# Fitting a minibinder to the LRRCT domain of the acid labile subunit

A protein surface that mixes oily side chains and prolines with amides, acidic groups and exposed backbone poses a double problem. A binder has to cover the nonpolar parts without cutting polar groups off from both water and a bonding partner. The target here has such a surface: it is the LRRCT domain of the human insulin-like growth factor-binding protein complex acid labile subunit. All structures and effects on binding described here are computed, not measured.

Target sequence: NPWDCGCPLKALRDFALQNPSAVPRFVQAICEGDDCQPPAYTYNNITCASPPEVVGLDLRDLSEAHFAPC

Starting minibinder, 91 residues: SNLQQFRNMIQEFRDHMNREIAEIRRLRDAGRIDEFFARARRLRDKLRTAVKGLQDLYVAEEFFGLLDELIQAVKDAIRRAERLLRENGGN

Structure prediction before any mutation:
């Protein structure tokens, strides 16, 4: 989903970075039984769609400088 | 605690939304009607997108309830922006 990575998301970024297990970047499917397939991964992305300088980056990868004006 | 950090984030979001809504109202009260509609619509649209992102976001199980609380706070802010638009003849 397209995220607008401005100042309102600074708190979410900070929380996710301080608590990486709480907001993991990947979620492995845990399979059991004889029909188990190789583990599947679900990406837990917070991919920015705006502003233009951060398009395509994950919120957690944005620098503190991006949020300094906040 | 990590749970308290999440609660603090929810409160920061609420506080930010209260400030944003107040600024939108100030634009209307100052007669800056085009800016009022532009900001209210932008807020509504950004929050609608944020709800979709939050609904797809995985968090550890101990945070499920708090994530739902955050989603509800965002939905409440959407409703506030929608009400402002309706009451002033817009969508």

Each variant is built from the template, meaning the best design so far, and is compared with it.

## 1. Y to F at position 58

Binder Y58, in a loop, rests on target P24 and V27, and its backbone hydrogen-bonds to target N44. Is the Y to F variant a weaker or stronger partner for the target?

Prediction: Apparently neither, so the template stays. F58 keeps the same contacts, which suggests that the tyrosine hydroxyl adds little in this setting.

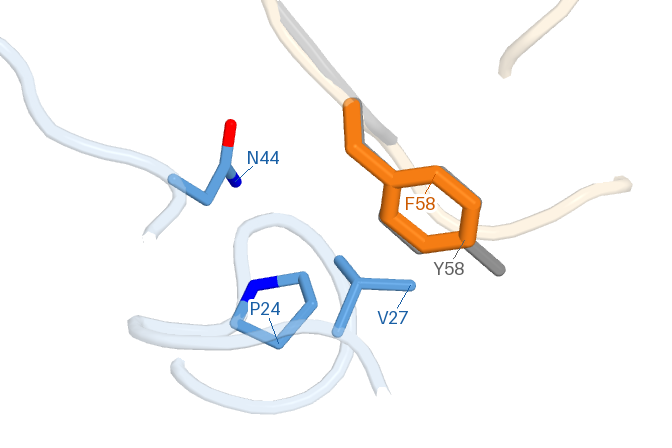
Y to F at position 58, with the old side chain in gray, the new one in orange, and target P24, V27 and N44 in blue. Throughout, dashed lines are the polar contacts of just the one model drawn; only those that persist from model to model count as bonds in the text.

## 2. G to S at position 53

G53, in the binder's second helix, only grazes target N1 and W3. Would serine here be a step backward?

Prediction: Yes, modelled binding worsens. S53 lies against target W3 and hydrogen-bonds to the backbone of target P2. These added contacts do not explain the loss, though the spot may be too tight to take a side chain comfortably.

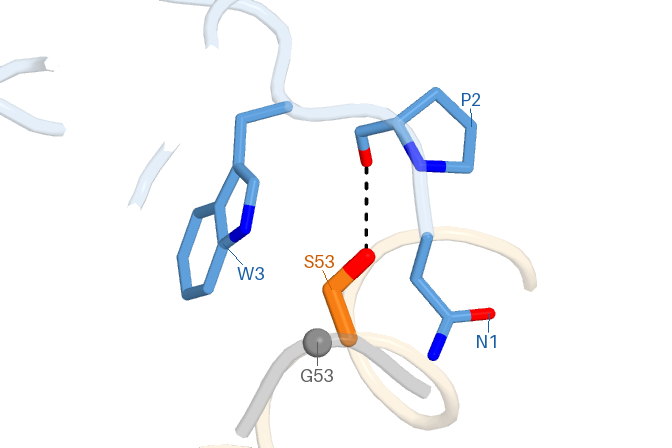
G to S at position 53, beside target N1, P2 and W3.

## 3. Q to L at position 5

Q5, in the binder's first helix, leans on target F15 and hydrogen-bonds to target N19. Is leucine likely to make the binder stickier?

Prediction: No, likely less sticky. L5 still meets F15 but cannot bond to N19. Binder M9 and E12 gain contacts with target F15 and A11 respectively, while binder D56 loses its hydrogen bond to target N1. Glutamine may suit this position because it serves both an aromatic and a polar neighbor.

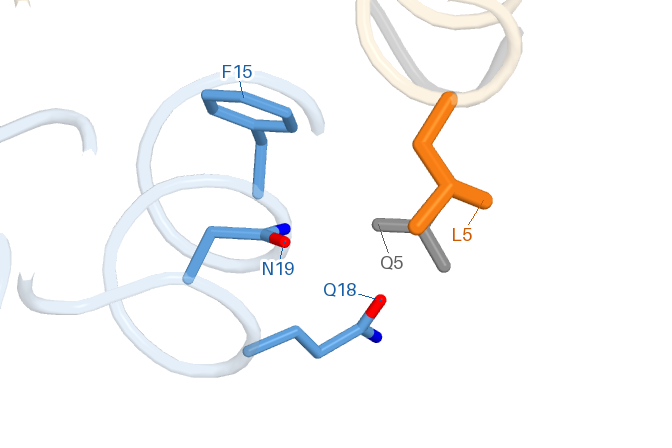
Q to L at position 5, beside target F15, Q18 and N19.

## 4. A to S at position 60

Binder loop residue A60 sits against target A22, and their backbones share a hydrogen bond. Does serine make a weaker or stronger partner?

Prediction: Apparently neither, and alanine stays. S60 gives up the packing but keeps the backbone bond, which may be the more important part of this contact.

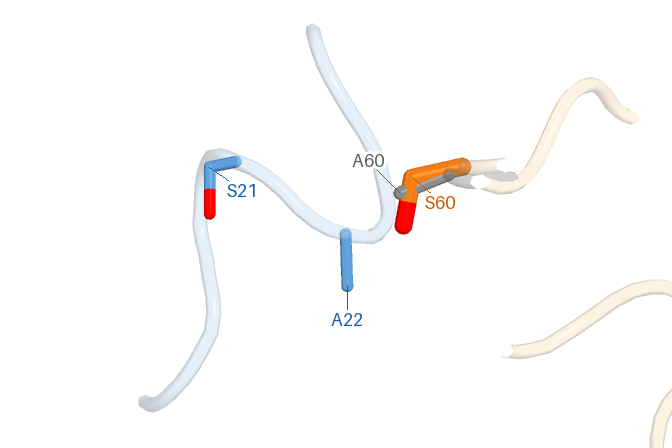
A to S at position 60, beside target S21 and A22.

## 5. K to N at position 52

K52, in the binder's second helix, makes only glancing contact with target N1. Would asparagine set the binder back?

Prediction: No, it is a computed step forward, and N52 enters the template. It too hardly reaches N1, and binder D56 loses its hydrogen bond to that residue, so the contacts do not explain the gain. Possibly a short, neutral side chain fits this edge better than a long, positive one.

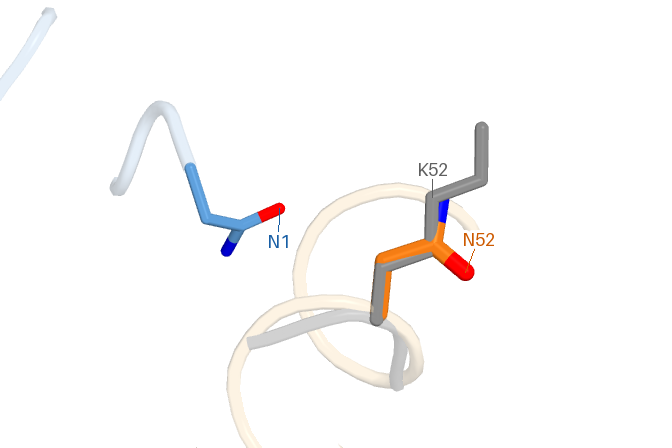
K to N at position 52, beside target N1.

## 6. V to M at position 59

Binder loop residue V59 brushes target A22 and V23. Is methionine likely to make the binder stickier toward the target?

Prediction: No, likely far less sticky. M59 reaches target F15. Binder Q5 moves its hydrogen bond from target N19 to Q18, binder H16 leaves target P8, and binder D56 regains its bond to target N1. The longer side chain may crowd the area around F15 and unsettle the first helix.

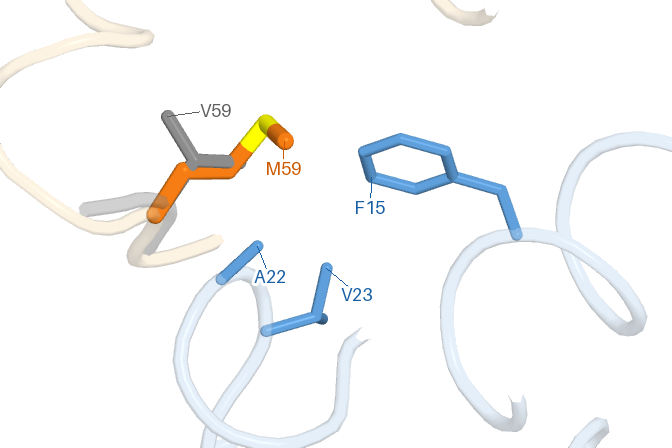
V to M at position 59, beside target F15, A22 and V23.

## 7. F to Y at position 63

F63, in the binder's third helix, lies against target F15 and A22. Is the tyrosine variant a weaker or stronger partner?

Prediction: Weaker, it appears. Y63 keeps those contacts, while binder Q5 gains a hydrogen bond to target Q18 and binder N52 settles against target N1. A plausible cost is the placement of a hydroxyl in nonpolar surroundings.

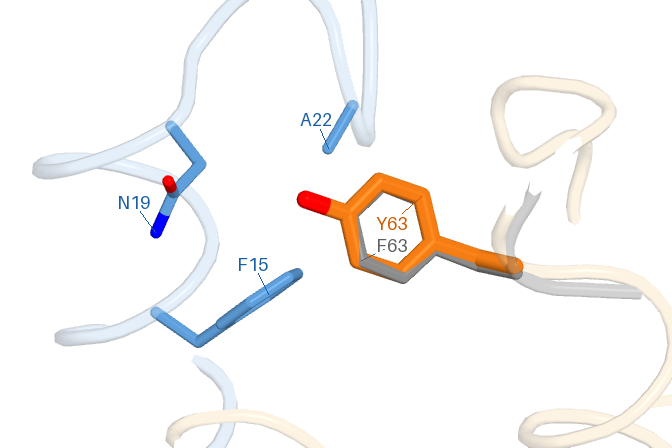
F to Y at position 63, beside target F15, N19 and A22.

## 8. Q to A at position 5 and N to R at position 52

Binder Q5 touches target F15 and bonds to target N19, while binder N52 skims target N1. Would alanine and arginine together be a step backward?

Prediction: Yes, modelled binding probably worsens. A5 keeps the F15 contact but loses the N19 bond. R52 hardly meets N1, although binder D56 bonds to it again. The missing amide, the restored positive charge or both could be responsible.

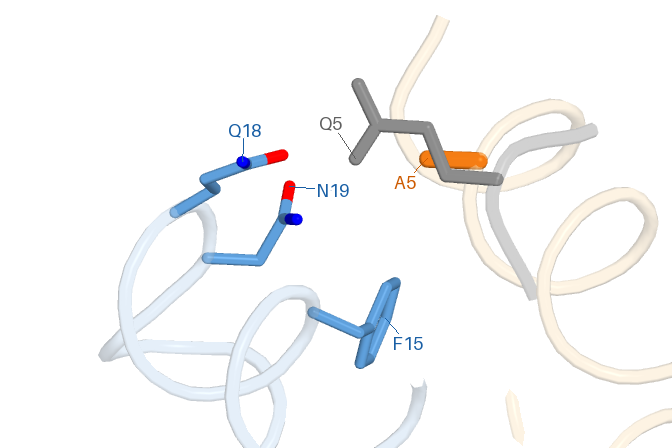
Q to A at position 5, beside target F15, Q18 and N19.

## 9. Y to P at position 58

Binder Y58 covers target P24 and V27 and bonds through its backbone to target N44. Is proline likely to make the binder stickier?

Prediction: No, likely far less sticky. No reliable arrangement of the complex emerges, so new contacts cannot be described. Proline removes the aromatic ring, lacks a backbone NH and restricts the loop's shape, and any of these could disrupt the fit.

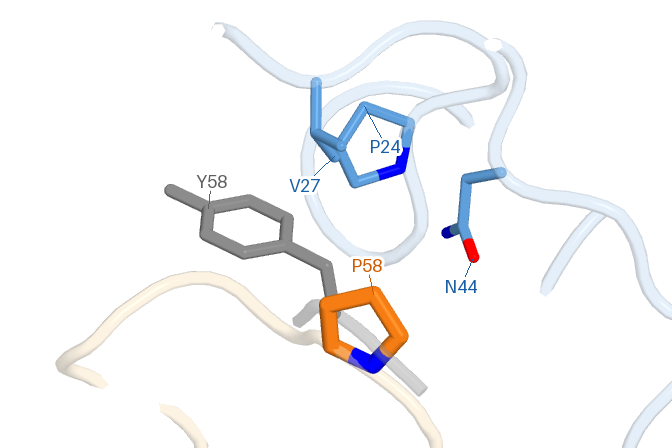
Y to P at position 58, with target P24, V27 and N44.

## 10. Y to F at position 58, with N52 present

In the template carrying N52, binder Y58 still meets target P24, V27 and N44. Does phenylalanine make a weaker or stronger partner in this background?

Prediction: Probably weaker. F58 keeps V27 and the backbone bond to N44, but leaves P24 and lies against target T42 and N44. Binder Q5 and D56 gain hydrogen bonds to target Q18 and N1 respectively. Since the same mutation is neutral in variant 1, any benefit of the hydroxyl seems to depend on context, perhaps on how the ring sits.

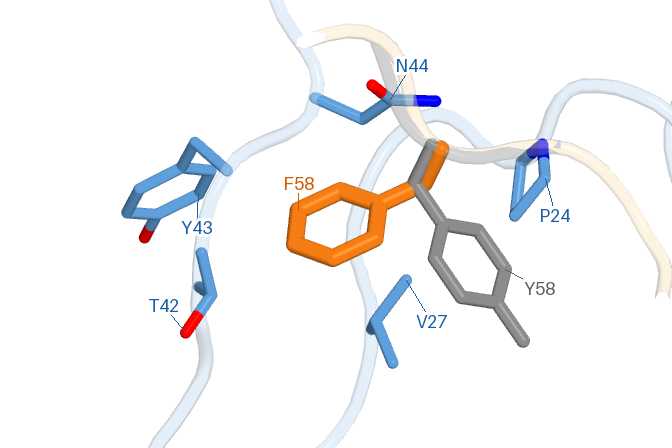
Y to F at position 58, beside target P24, V27, T42, Y43 and N44.

## 11. Y to Q at position 58

Binder Y58 offers a broad ring to target P24 and V27, along with its backbone bond to target N44. Would glutamine be a step backward?

Prediction: Yes, computed binding probably suffers. Q58 touches V27 and N44 and keeps the backbone bond, but loses P24. Together with variant 10, this hints that covering P24 is useful.

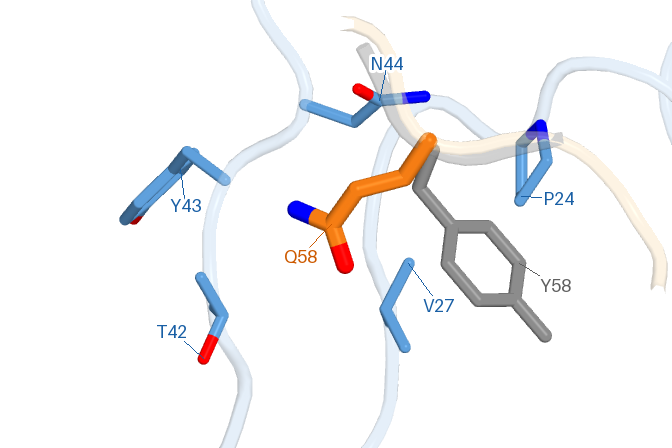
Y to Q at position 58, beside target P24, V27, T42, Y43 and N44.

## 12. Q to A at position 5 and T to S at position 49

Binder Q5 contacts target F15 and N19. T49, in the binder's second helix, only grazes target N1 and P2 in this template. Are alanine and serine likely to make the binder stickier?

Prediction: No, binding is likely unchanged, and neither mutation is kept. A5 retains F15 without the N19 bond, and S49 hydrogen-bonds to the backbone of P2. Binder H16 bonds to the backbone of target C7 and binder N52 meets target N1, but binder F63 leaves F15 and binder E12 nears the similarly charged target D14. Gains and losses may cancel.

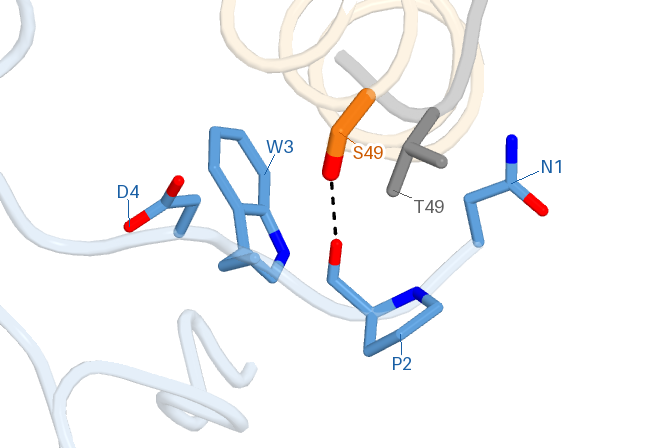
T to S at position 49, beside target N1, P2, W3 and D4.

## 13. Q to A at position 5 and F to M at position 13

In the binder's first helix, Q5 meets target F15 and N19, and F13 rests on target L9. Is the variant with alanine and methionine a weaker or stronger partner?

Prediction: Weaker, it appears. A5 still touches F15, M13 still touches L9, and binder D56 bonds to target N1. The lost hydrogen bond to N19 is a possible cause, but this variant does not separate the mutations.

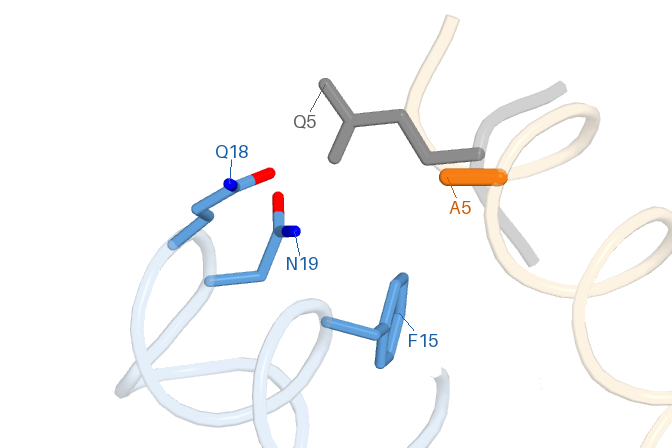
Q to A at position 5, beside target F15, Q18 and N19.

## 14. H to F at position 16 and K to Q at position 46

H16, in the binder's first helix, sits on target P8. K46, in its second, lies against target D4 and forms a salt bridge with it. Would phenylalanine and glutamine set the binder back?

Prediction: No, modelled binding improves, and both mutations enter the template. F16 stays on P8, Q46 scarcely reaches D4, and binder F13 gains contact with target A11. A nonpolar ring may suit the proline better than histidine does, and an exposed salt bridge is often worth little in water. Neither mutation can be credited alone.

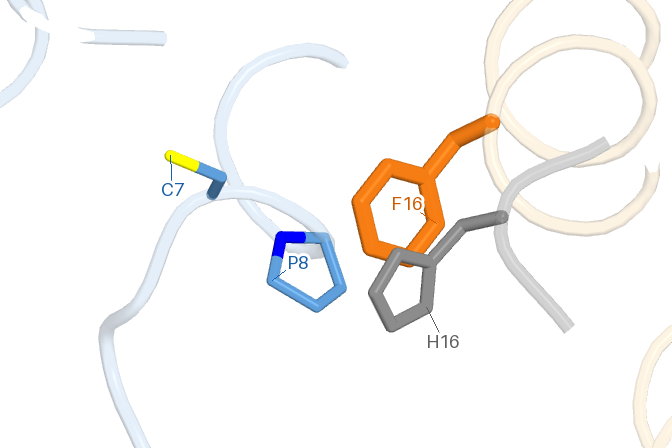
H to F at position 16, beside target C7 and P8.

## 15. N to P at position 52

Binder N52 lies just within reach of target N1. Is proline likely to make the binder stickier?

Prediction: No, probably less sticky. P52 remains at the fringe of N1. Binder F16, Q46 and T49 gain contacts with target C7, P8 and D4 respectively, while binder A60 loses its packing against target A22. Proline interrupts helical hydrogen bonding and may distort the second helix.

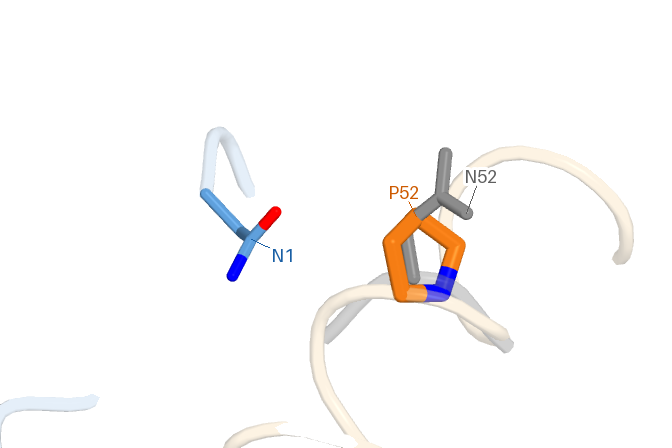
N to P at position 52, beside target N1.

## 16. F to M at position 6 and N to T at position 52

F6, in the binder's first helix, presses on target F15, and binder N52 skims target N1. Do methionine and threonine make a weaker or stronger partner?

Prediction: Apparently neither, so the template stays. M6 and T52 make the same contacts as the residues they replace, though binder F13 loses target A11 and L12. A flexible nonpolar chain seems able to stand in for the ring, at least in this pairing.

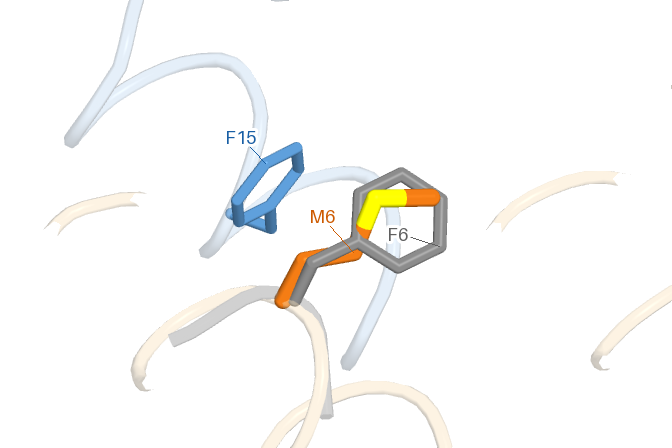
F to M at position 6, beside target F15.

## 17. A to W at position 60

Binder A60 meets target A22 through both packing and a hydrogen bond between backbones. Would tryptophan be a step backward?

Prediction: No, it is more like standing still, and alanine remains. W60 keeps both interactions, and binder N2 comes to rest against target N19. As with serine, the tolerance suggests that this position works mainly through its backbone.

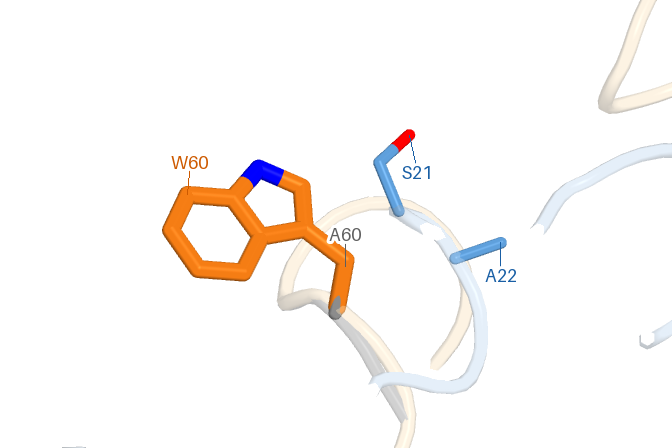
A to W at position 60, beside target S21 and A22.

## 18. F to M at position 13

In the current template, binder F13 lies against target P8, L9, A11 and L12. Is methionine on its own likely to make the binder stickier?

Prediction: Yes, likely stickier, and M13 enters the template. It only brushes P8, A11 and L12, but binder F16, Q46 and T49 gain contacts with target C7, P8 and D4 respectively. A slimmer side chain may let its neighbors settle closer, although the same gains appear in variant 15 without benefit. The result casts suspicion on the position 5 mutation in variant 13, with the caveat that the templates differ.

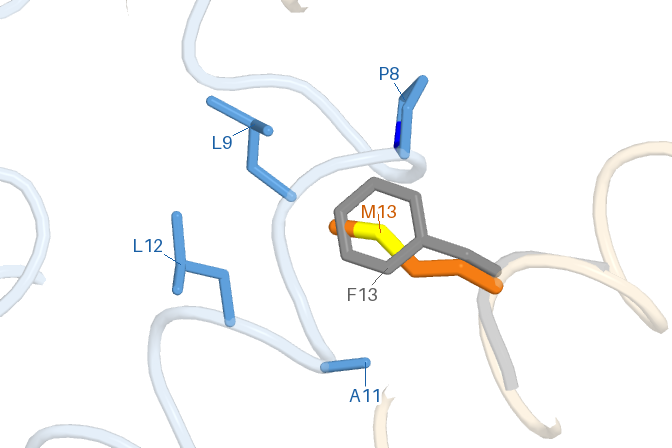
F to M at position 13, beside target P8, L9, A11 and L12.

## 19. V to I at position 59

Binder V59 lightly touches target A22 and V23. Is the isoleucine variant a weaker or stronger partner?

Prediction: Apparently neither, and valine stays. I59 rests on V23, and binder M13 and Y58 gain packing against target P8 and N44 respectively. Meanwhile, binder E12, T49 and L57 lose their respective contacts with target A11, W3 and L12. Unlike methionine, isoleucine keeps valine's branched shape and does not press on target F15, which may be why it is tolerated.

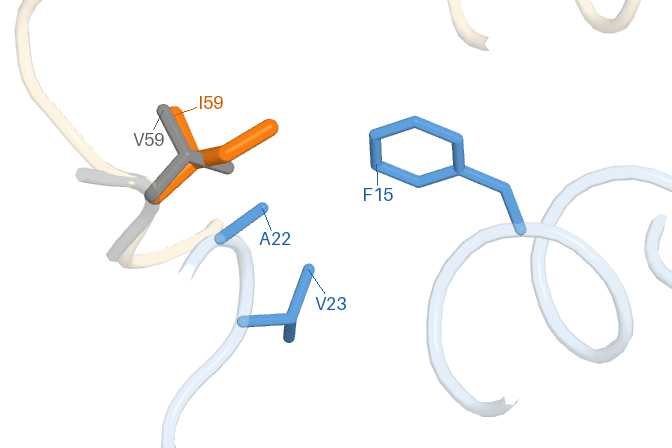
V to I at position 59, beside target F15, A22 and V23.

## What this target wants from a binder

The best design overall is variant 18, which has a confidently modelled interface and is predicted to bind far better than the start. It carries F to M at position 13, H to F at position 16, K to Q at position 46 and K to N at position 52.

Final sequence: SNLQQFRNMIQEMRDFMNREIAEIRRLRDAGRIDEFFARARRLRDQLRTAVNGLQDLYVAEEFFGLLDELIQAVKDAIRRAERLLRENGGN

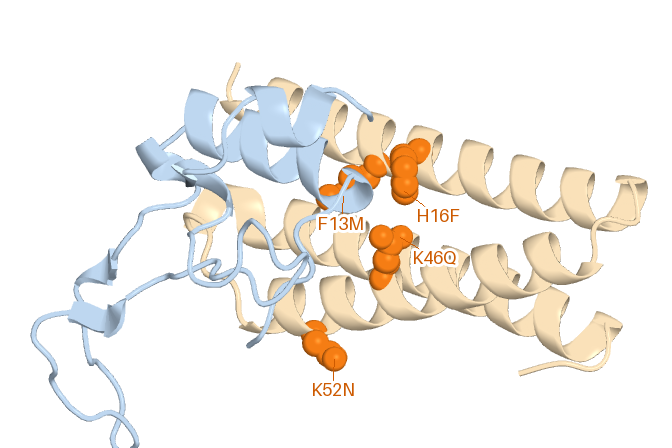
The final complex, with the target in pale blue, the binder in pale orange, and side chains that differ from the start as orange spheres.

The predictions favor a largely nonpolar cover over the target's helical surface. Binder Q5, F6, M9 and F63 surround target F15, with glutamine preferred at position 5, where it also bonds to target N19, and phenylalanine preferred to tyrosine at position 63. Near target P8, they favor a flexible methionine at binder position 13, together with an aromatic F16 and a neutral Q46, which are tested only as a pair. Binder T49 adds contacts with target W3 and D4.

In the binder's loop, L57 covers target L12, V23 and I46. The predictions favor tyrosine at position 58, spanning target P24 and V27 while its backbone bonds to target N44, and a compact, branched residue at position 59. Position 60 accepts small or large side chains, with its backbone bond to target A22 intact in each case. In the second helix, a short, neutral residue at position 52 and glycine at position 53 fare best.

The predictions argue against proline at binder position 58 and probably at 52, methionine at 59, leucine at 5, and an added hydroxyl at 53 or 63, even where such mutations bring new contacts.